Biochemist: Which surface of the target does this nanobody cover?

Structural biologist: A patch of helix, strand and loop on a bacterial MEKHLA domain-containing protein. All the structures and binding outcomes here are computed, not measured.

Biochemist: The target sequence is: MTPFDDDFAELLLSSHLRLVGEPLCPTEWQSGPDAARWLYEKAPFGLLAHDTSADPRFLYANSTAQGCFGYSWDEFVGLPSRLSARPDGQEDRDAFVRAVTVDHFATGYRGLRVGRNGRPFWIEDVTMWDLMDAGGGIHGQAAVFRSWRPADD

The starting nanobody is: EVQLLESGGGLVQPGGSLRLSCAASGFTLSDFYTSWVRQAPGKGPEWVSGIRRNGGSTYYADSVKGRFTISRDNSKNTLYLQMNSLRAEDTAVYYCAKIERDPGKPGRKYRGQGTLVTVSS

The predicted pose of the binder on its target:
């Protein structure tokens, strides 16, 4: 899959509407031939997706997420998603994971992540949702984060 | 065992109304996100509406907003779809659905055999 795959962009946009209940993007980018490119190149938020395997691997990372983690597309895609996170021990993480498992989405999470340089940073205002197609098939899981900052020592 | 049993379909004129029911057994309906999905002859499935567990936020496809209402009666373990101002393009088999997702396992979709809605003048 390329970063400009129109079918995958449609899945991201429509699954967010189905499960989160609101558009992922401003109206002019929520559909149409330029939506995939806008999500990848222009979106002011980090956008990630991983597959449904037993050890989920990234399928997608937009340019904003690549900048935050310090990975290129080729480094991100195929990377086990567990390697981008640090254990944070926070009780609200368990509640968030449970909500996504049962509701197919959850919002308002803050998570501690690591990228290429090994330095931890927070992603904040995180919404995670299942990549559910129109027939109810789950193809993976996506996350959007709209805020991020370095973790202070 | 998980079972979903749709009912309430039929033949109706444009502008008419129908109420669909989905009786659930083998699980507590309010513990899960549940939805209505429809499939018109010769077409792929189309998500229509969903309702969240507990609290019950509701969501709708643009094609049905303002005309359809999803609801749940927890005492009867039953999901409903009230369909008003029906149009010919609403003709389809309607299914209620529950999705089970476990890490590392193939996802399981649960739906019944469906109920046919035909909107024709």
């Amino acid at each position: 899959m390329t970063p400009f795959d129109d079918d995958f962009a449609e899945l991201l946009l429509s699954s967010h509407l189905r499960l989160v209940g609101e558009p992922l993007c401003p109206t002019e980018w929520q559909s149409g031939p330029d939506a995939a490119r806008w999500l990848y190149e222009k979106a002011p938020f980090g956008l990630l997706a991983h597959d449904t395997s037993a050890d989920p691997r990234f399928l997608y990372a937009n340019s904003t997420a690549q900048g935050c983690f310090g990975y290129s597309w080729d480094e991100f895609v195929g990377l086990p998603s567990r390697l981008s996170a640090r254990p944070d021990g926070q009780e609200d993480r368990d509640a968030f994971v449970r909500a996504v498992t049962v509701d197919h989405f959850a919002t308002g999470y803050r998570g501690l992540r690591v990228g290429r340089n090994g330095r931890p940073f927070w992603i904040e205002d995180v919404t995670m949702w299942d990549l559910m197609d129109a027939g109810g098939g789950i193809h993976g899981q996506a996350a959007v984060f709209r805020s991020w900052r370095p973790a202070d020592d | 065992e998980v079972q979903l049993l749709e009912s309430g379909g039929g033949l109706v004129q444009p502008g008419g109304s129908l109420r669909l029911s989905c009786a659930a057994s083998g699980f507590t309906l309010s513990d899960f996100y549940t939805s209505w999905v429809r499939q018109a002859p010769g077409k792929g499935p189309e998500w229509v509406s969903g309702i969240r567990r507990n609290g019950g936020s509701t969501y709708y496809a643009d094609s049905v907003k303002g005309r359809f209402t999803i609801s749940r009666d927890n005492s009867k373990n039953t999901l409903y779809l009230q369909m008003n101002s029906l149009r010919a393009e609403d003709t389809a088999v309607y299914y209620c659905a529950k999705i089970e997702r476990d890490p590392g396992k193939p996802g399981r979709k649960y739906r019944g055999q469906g109920t046919l809605v035909t909107v024709s003048s």

Numbering each chain sequentially, without an antibody scheme, what touches what?

Structural biologist: The binder's Tyr33, in CDR1, lies against target Leu19 and His104. CDR2 reaches target Leu19 to Gly21, Val102, Asp103 and Phe105. CDR3 and the framework meet the target's stretch from Asp130 to Ile138. This design is our initial running best.

Biochemist: Take binder Arg52 to Thr. Is predicted binding stronger or weaker?

Structural biologist: Much weaker. This CDR2 arginine rests against target Phe105, and with threonine no reliable complex emerges. The short, branched side chain may be unable to reach the ring.

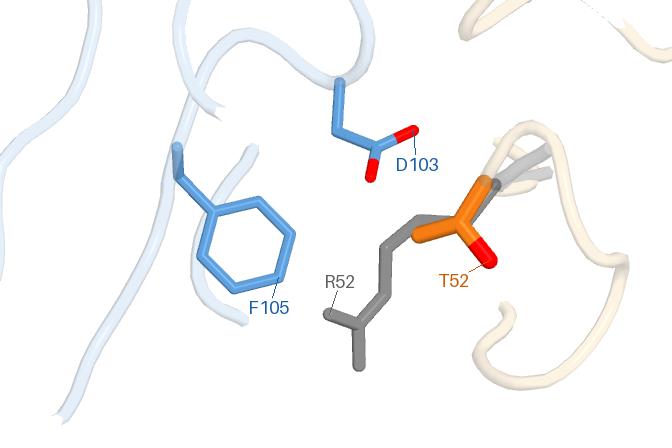
Binder Arg52 to Thr near target Asp103 and Phe105, with the old side chain gray, the new one orange and target residues blue. The close-ups each come from a single predicted structure, whose polar contacts are dashed; the text goes by what most predictions agree on, which may be fewer bonds.

Biochemist: Can Tyr33 to Asp be regarded as beneficial?

Structural biologist: No, it is predicted to be very detrimental. Besides touching target Leu19 and His104, the tyrosine hydrogen-bonds to the backbone of target Arg18. The variant cannot be placed with confidence, and a small, charged group is probably a poor substitute for the ring.

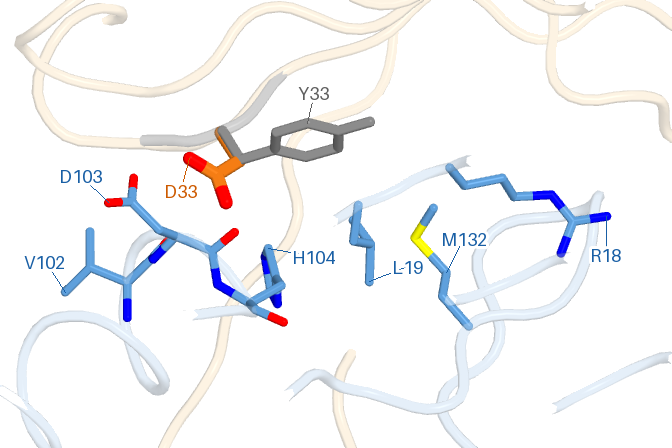
Binder Tyr33 to Asp, overlaid on the earlier pose, near target Arg18, Leu19 and His104.

Biochemist: True or false: Tyr33 to Asn with Arg52 to Thr binds less tightly than the running best.

Structural biologist: True, far less tightly in the prediction. Two side chains that touch the target are shortened together, and the binding geometry becomes uncertain. The threonine alone is already very costly, so the asparagine's share is unclear.

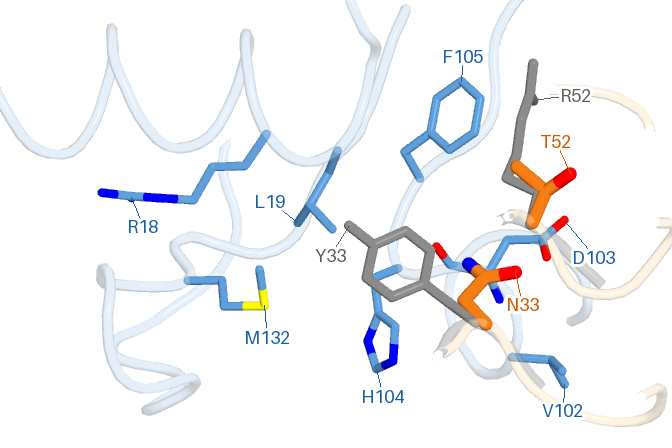
Binder Tyr33 to Asn and Arg52 to Thr, overlaid on the earlier pose, near target Leu19, His104 and Phe105.

Biochemist: Is Tyr33 to Phe a gain or a loss, in your view?

Structural biologist: Seemingly a large loss in modelled binding. Phenylalanine keeps the ring but lacks the hydroxyl that can bond to target Arg18. That suggests the hydroxyl matters in this design, though there is no dependable pose to show why.

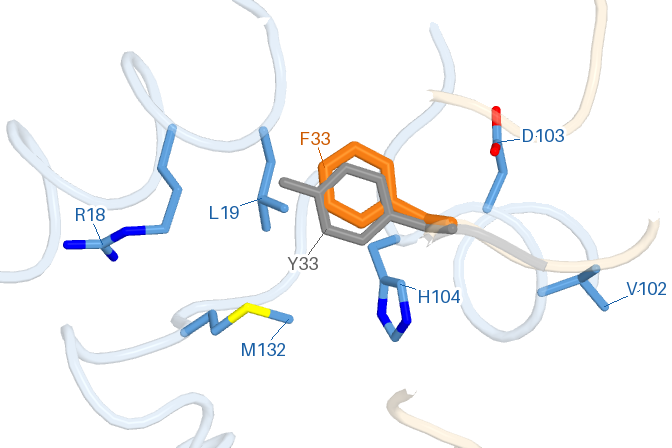
Binder Tyr33 to Phe near target Arg18, Leu19 and His104.

Biochemist: Phe32 to His with Arg53 to Ser: stronger or weaker?

Structural biologist: Stronger, as predicted, and both mutations enter the running best. In CDR2, Ser53 trades arginine's salt bridge with target Asp103 for backbone and side-chain hydrogen bonds to it. In CDR1, His32 grazes target Val102 and Asp103, where phenylalanine has no consistent contact. Binder Tyr33 and Arg52 also gain hydrogen bonds to the backbones of target Val102 and Val20, respectively. A smaller residue at 53 may let the loops settle closer, but neither mutation can be credited alone.

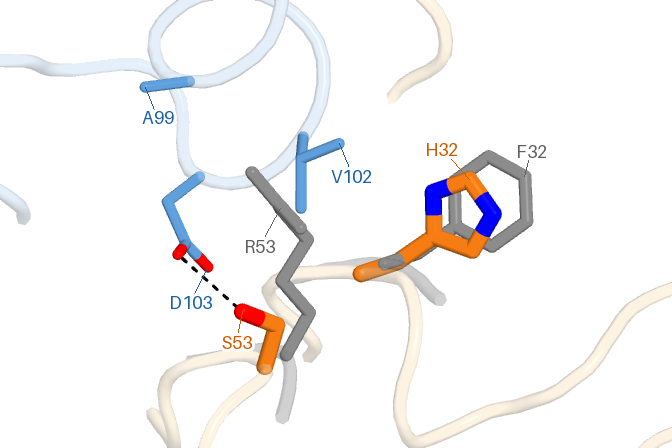
Binder Phe32 to His and Arg53 to Ser near target Ala99, Val102 and Asp103.

Biochemist: Does Arg101 to Lys benefit engagement?

Structural biologist: No, it is computed to be inconsequential, so arginine stays. This CDR3 position loses its contact with target Ile138 but keeps the salt bridge to target Asp130. Either positive side chain appears to serve.

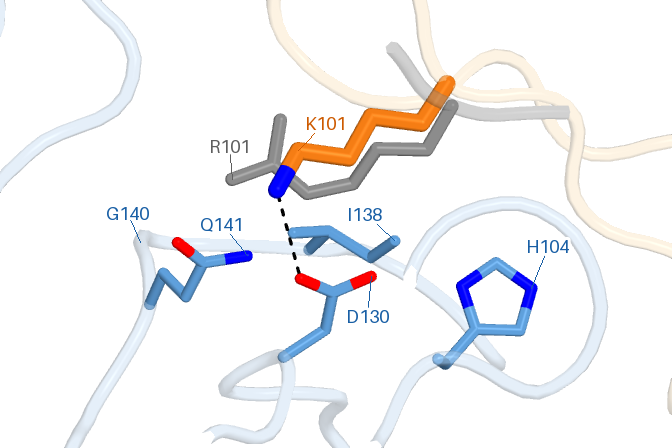
Binder Arg101 to Lys near target His104, Asp130 and Ile138.

Biochemist: True or false: Tyr33 to Ile loosens binding.

Structural biologist: True, and the predicted drop is large. The tyrosine now nestles among target Leu19, Asp103, His104 and Met132, whereas isoleucine yields no trustworthy pose. Hydrophobicity alone seems insufficient.

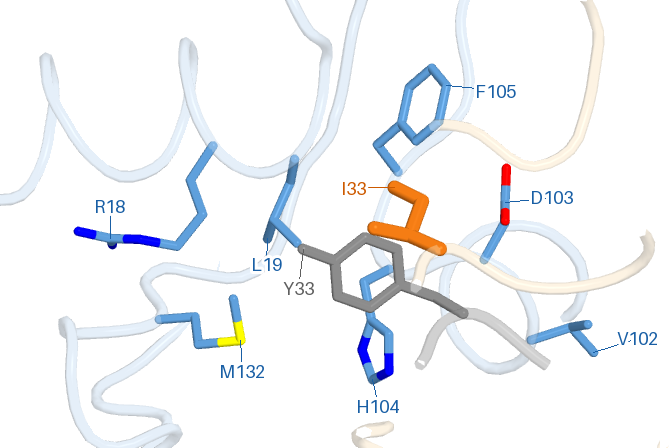
Binder Tyr33 to Ile near target Leu19, Asp103, His104 and Met132.

Biochemist: Would you call Ile99 to Pro a gain or a loss?

Structural biologist: A large predicted gain, and proline joins the running best. This CDR3 residue still touches target His104, Met132 and Ile138, although it gives up a backbone hydrogen bond to His104 and contact with Gly136. Elsewhere, binder Val37 meets target Gly135, binder Pro103 meets target Ala54, and binder Gly104 forms a backbone hydrogen bond with target Thr52. Proline restricts backbone rotation, so it may hold CDR3 in a shape that fits.

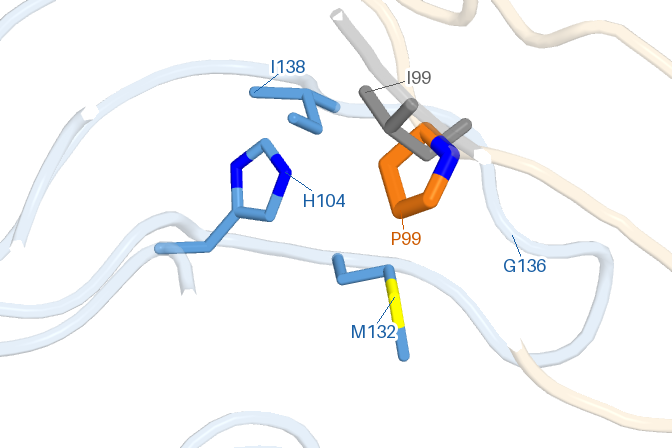
Binder Ile99 to Pro near target His104, Met132, Gly136 and Ile138.

Biochemist: Pick the word for Gly107 to Ser: stronger or weaker?

Structural biologist: Neither; predicted binding is about equal, and glycine stays. This CDR3 glycine bonds backbone to backbone with target Ile138. Serine also hydrogen-bonds to that backbone and leans on target Gly137 and Ile138, which may offset small losses elsewhere.

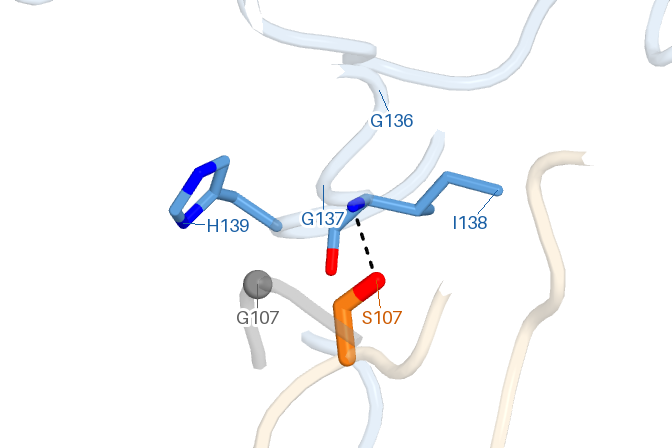
Binder Gly107 to Ser beside target Gly136 through His139.

Biochemist: Is Ser53 to Asn with Pro106 to Tyr beneficial?

Structural biologist: No, the pair is modelled as highly detrimental. Position 53 loses its hydrogen bonds to target Asp103. In CDR3, Pro106 only brushes the target, and tyrosine finds no lasting contact. The binder shifts, making some new contacts but breaking the bond from its Tyr33 to target Val102. Either mutation could be responsible.

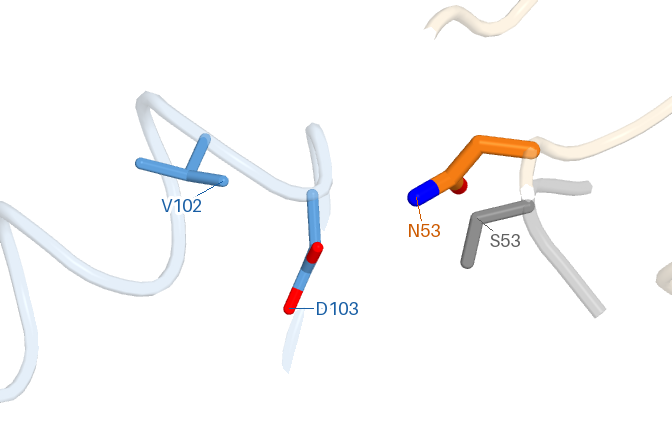
Binder Ser53 to Asn near target Val102 and Asp103.

Biochemist: True or false: Ser53 to Tyr with Arg108 to Gln binds less tightly.

Structural biologist: True, it is expected to bind far less tightly. Tyr53 rests on target Asp103 without serine's hydrogen bonds, and binder Tyr33 loses its bonds to target Arg18 and Val102. Position 108 in CDR3 skims target Gly136 to Ile138 either way. That points toward the bulky tyrosine, without isolating it.

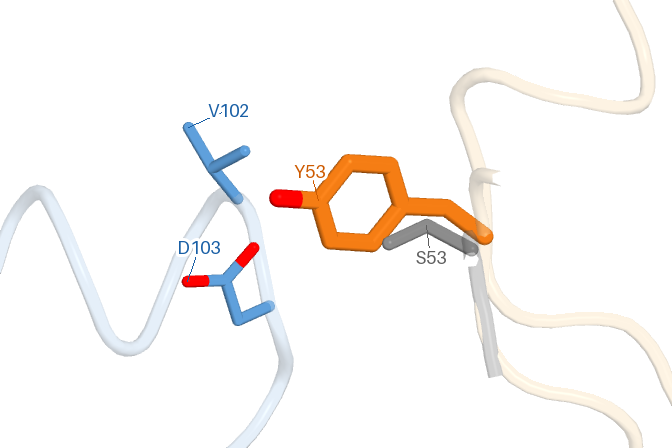
Binder Ser53 to Tyr near target Val102 and Asp103.

Biochemist: Is Lys109 to His a gain or a loss?

Structural biologist: Seemingly a wash in the prediction, so lysine stays. This CDR3 lysine lies along target Gly135 to Gly137. Histidine covers the same loop and hydrogen-bonds to its backbone at Gly135, apparently an even trade.

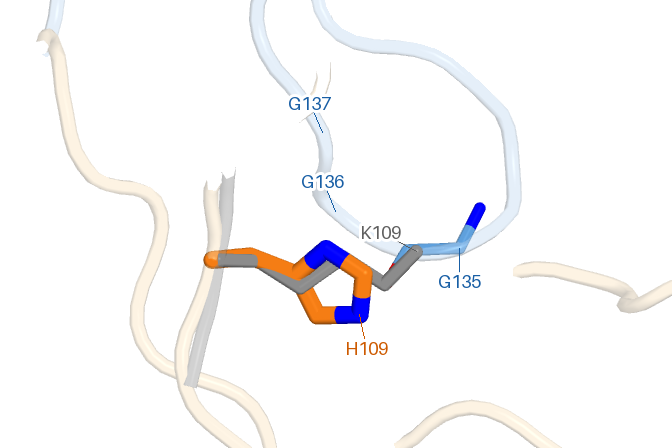
Binder Lys109 to His beside target Gly135, Gly136 and Gly137.

Biochemist: And Tyr59 to Asn, stronger or weaker?

Structural biologist: Stronger in the prediction, making it the running best. In CDR2, tyrosine merely touches target Gly21, while asparagine hydrogen-bonds to the backbones of target Leu17 and Arg18. A compact amide plausibly suits exposed backbone near a helix end. Other contacts rearrange: binder Pro99 gains a backbone bond to target His104, and binder Arg101 swaps its salt bridge with target Asp130 for a hydrogen bond to target His50. Binder Tyr33 loses its bond to target Arg18, so that bond seems dispensable here.

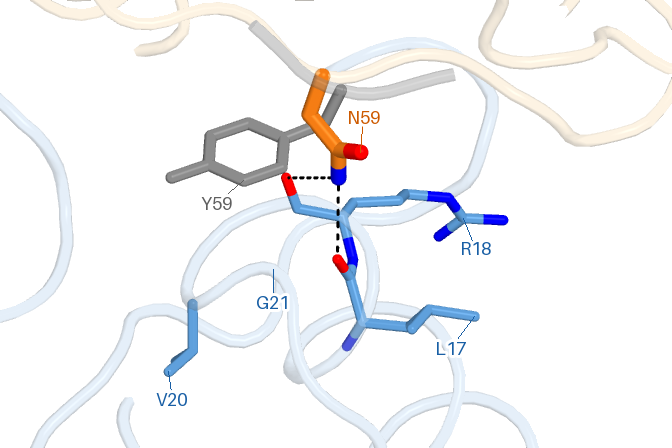
Binder Tyr59 to Asn near target Leu17, Arg18, Val20 and Gly21.

Biochemist: Can Tyr33 to Lys be counted as beneficial?

Structural biologist: No, it is predicted to be strongly detrimental. Lysine keeps the backbone bond to target Val102 and still touches target Leu19 and Asp103, but loses His104 and Met132. A flexible, charged chain probably cannot fill the space as the ring does.

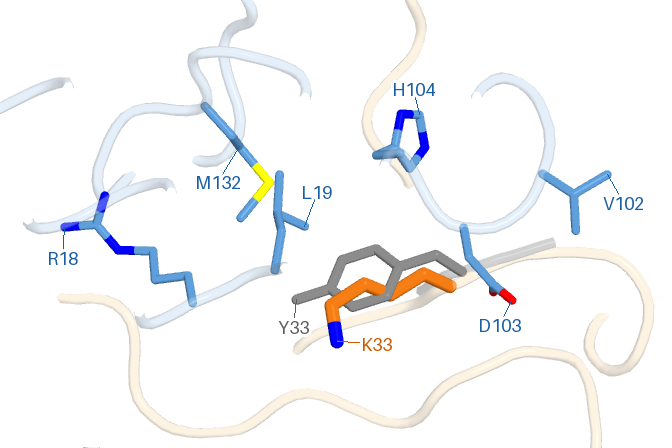
Binder Tyr33 to Lys near target Leu19, Asp103, His104 and Met132.

Biochemist: True or false: Tyr33 to Asn on its own weakens the running best.

Structural biologist: True, computed binding is much weaker. No convincing complex forms, and asparagine is presumably too small to span target Leu19, His104 and Met132.

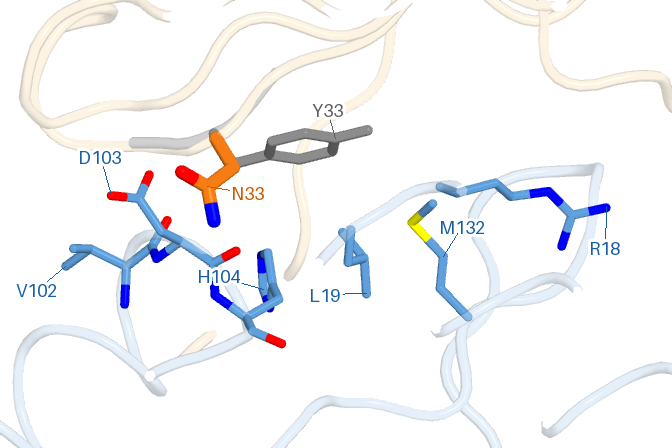
Binder Tyr33 to Asn, overlaid on the earlier pose, near target Leu19, His104 and Met132.

Biochemist: What about Tyr33 to Asn with Arg101 to Lys, gain or loss?

Structural biologist: A large predicted loss. Binder Arg101 now hydrogen-bonds to target His50 and the backbone of Asp51, but the variant's placement is too uncertain to say what lysine does. The asparagine alone is enough for a large drop.

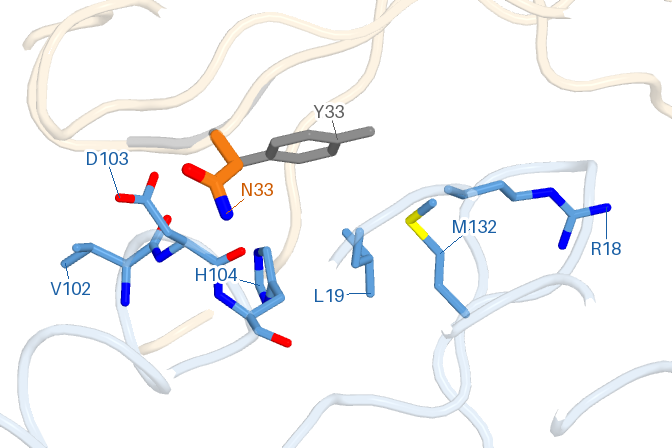
Binder Tyr33 to Asn, superimposed on the earlier pose, near target Arg18, Leu19 and His104.

Biochemist: Arg52 to Asn with Ser53 to Lys: stronger or weaker?

Structural biologist: Much weaker, by prediction. Binder Arg52 hydrogen-bonds to the backbones of target Leu19 and Val20 and lies against Asp103 and Phe105, whereas asparagine hardly reaches Leu19 and Phe105. Lys53 forms a salt bridge with target Asp103 in place of serine's hydrogen bonds, and binder Tyr33 loses its bond to target Val102. The charge pair apparently cannot compensate, though the two mutations' effects are not separable.

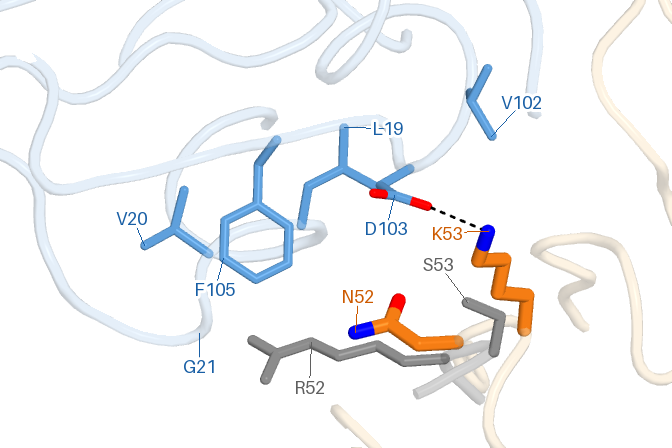
Binder Arg52 to Asn and Ser53 to Lys near target Leu19, Val20, Asp103 and Phe105.

Biochemist: Does Gly107 to Ala benefit engagement?

Structural biologist: No, it is modelled as detrimental. The backbone bond to target Ile138 disappears, as does the bond from binder Arg101 to target His50. Since serine is tolerated in an earlier design, losing the link to Ile138 is a likelier cause than size alone.

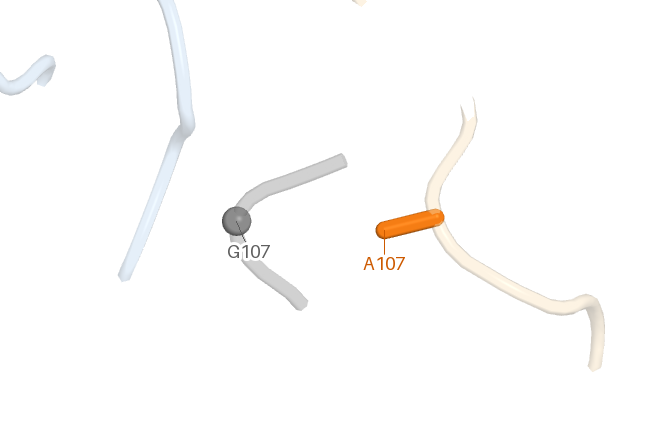
Binder Gly107 to Ala, with the old binder overlaid on the new pose and no target residue near enough to draw.

Biochemist: Which design ranks best overall?

Structural biologist: The one carrying Phe32 to His, Arg53 to Ser, Tyr59 to Asn and Ile99 to Pro. It is predicted to bind far better than the start, with a confidently modelled interface. Its sequence is: EVQLLESGGGLVQPGGSLRLSCAASGFTLSDHYTSWVRQAPGKGPEWVSGIRSNGGSTNYADSVKGRFTISRDNSKNTLYLQMNSLRAEDTAVYYCAKPERDPGKPGRKYRGQGTLVTVSS

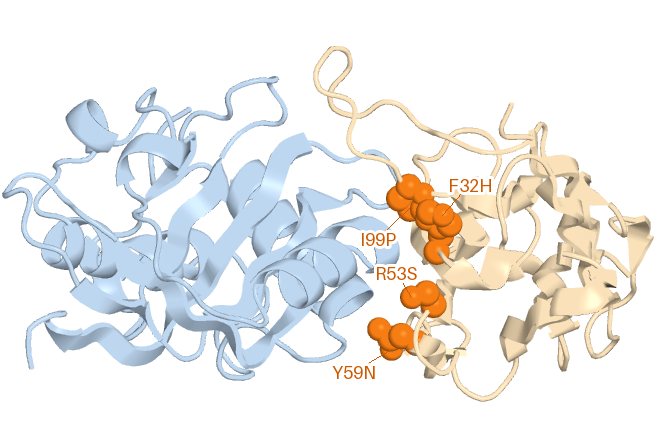
The whole final complex, with the target pale blue, the binder pale orange and side chains that differ from the start as orange spheres.

Biochemist: What does this target want from a binder?

Structural biologist: The predictions favor tyrosine at binder position 33, set among target Leu19, Asp103, His104 and Met132, and a long arginine at 52, reaching target Phe105 and the backbone of Leu19 and Val20. They favor compact hydrogen-bonding residues nearby: asparagine at 59 for the backbone of target Leu17 and Arg18, and serine at 53 for target Asp103, though serine's gain is seen only alongside binder His32.

In CDR3 they favor proline at 99, against target His104, Met132 and Ile138, and glycine or serine at 107, bonded to target Ile138. Lysine at 101 and histidine at 109 are tolerated as single mutations. The binder's framework Val37, Pro45 and Trp47 cover target Ala134 and Gly135, though no variant probes them.

The predictions argue against replacing binder Tyr33, even with phenylalanine, shortening Arg52, or putting alanine at 107. Larger residues at 53 also look unfavorable, even with a salt bridge, although that evidence comes entirely from paired mutations.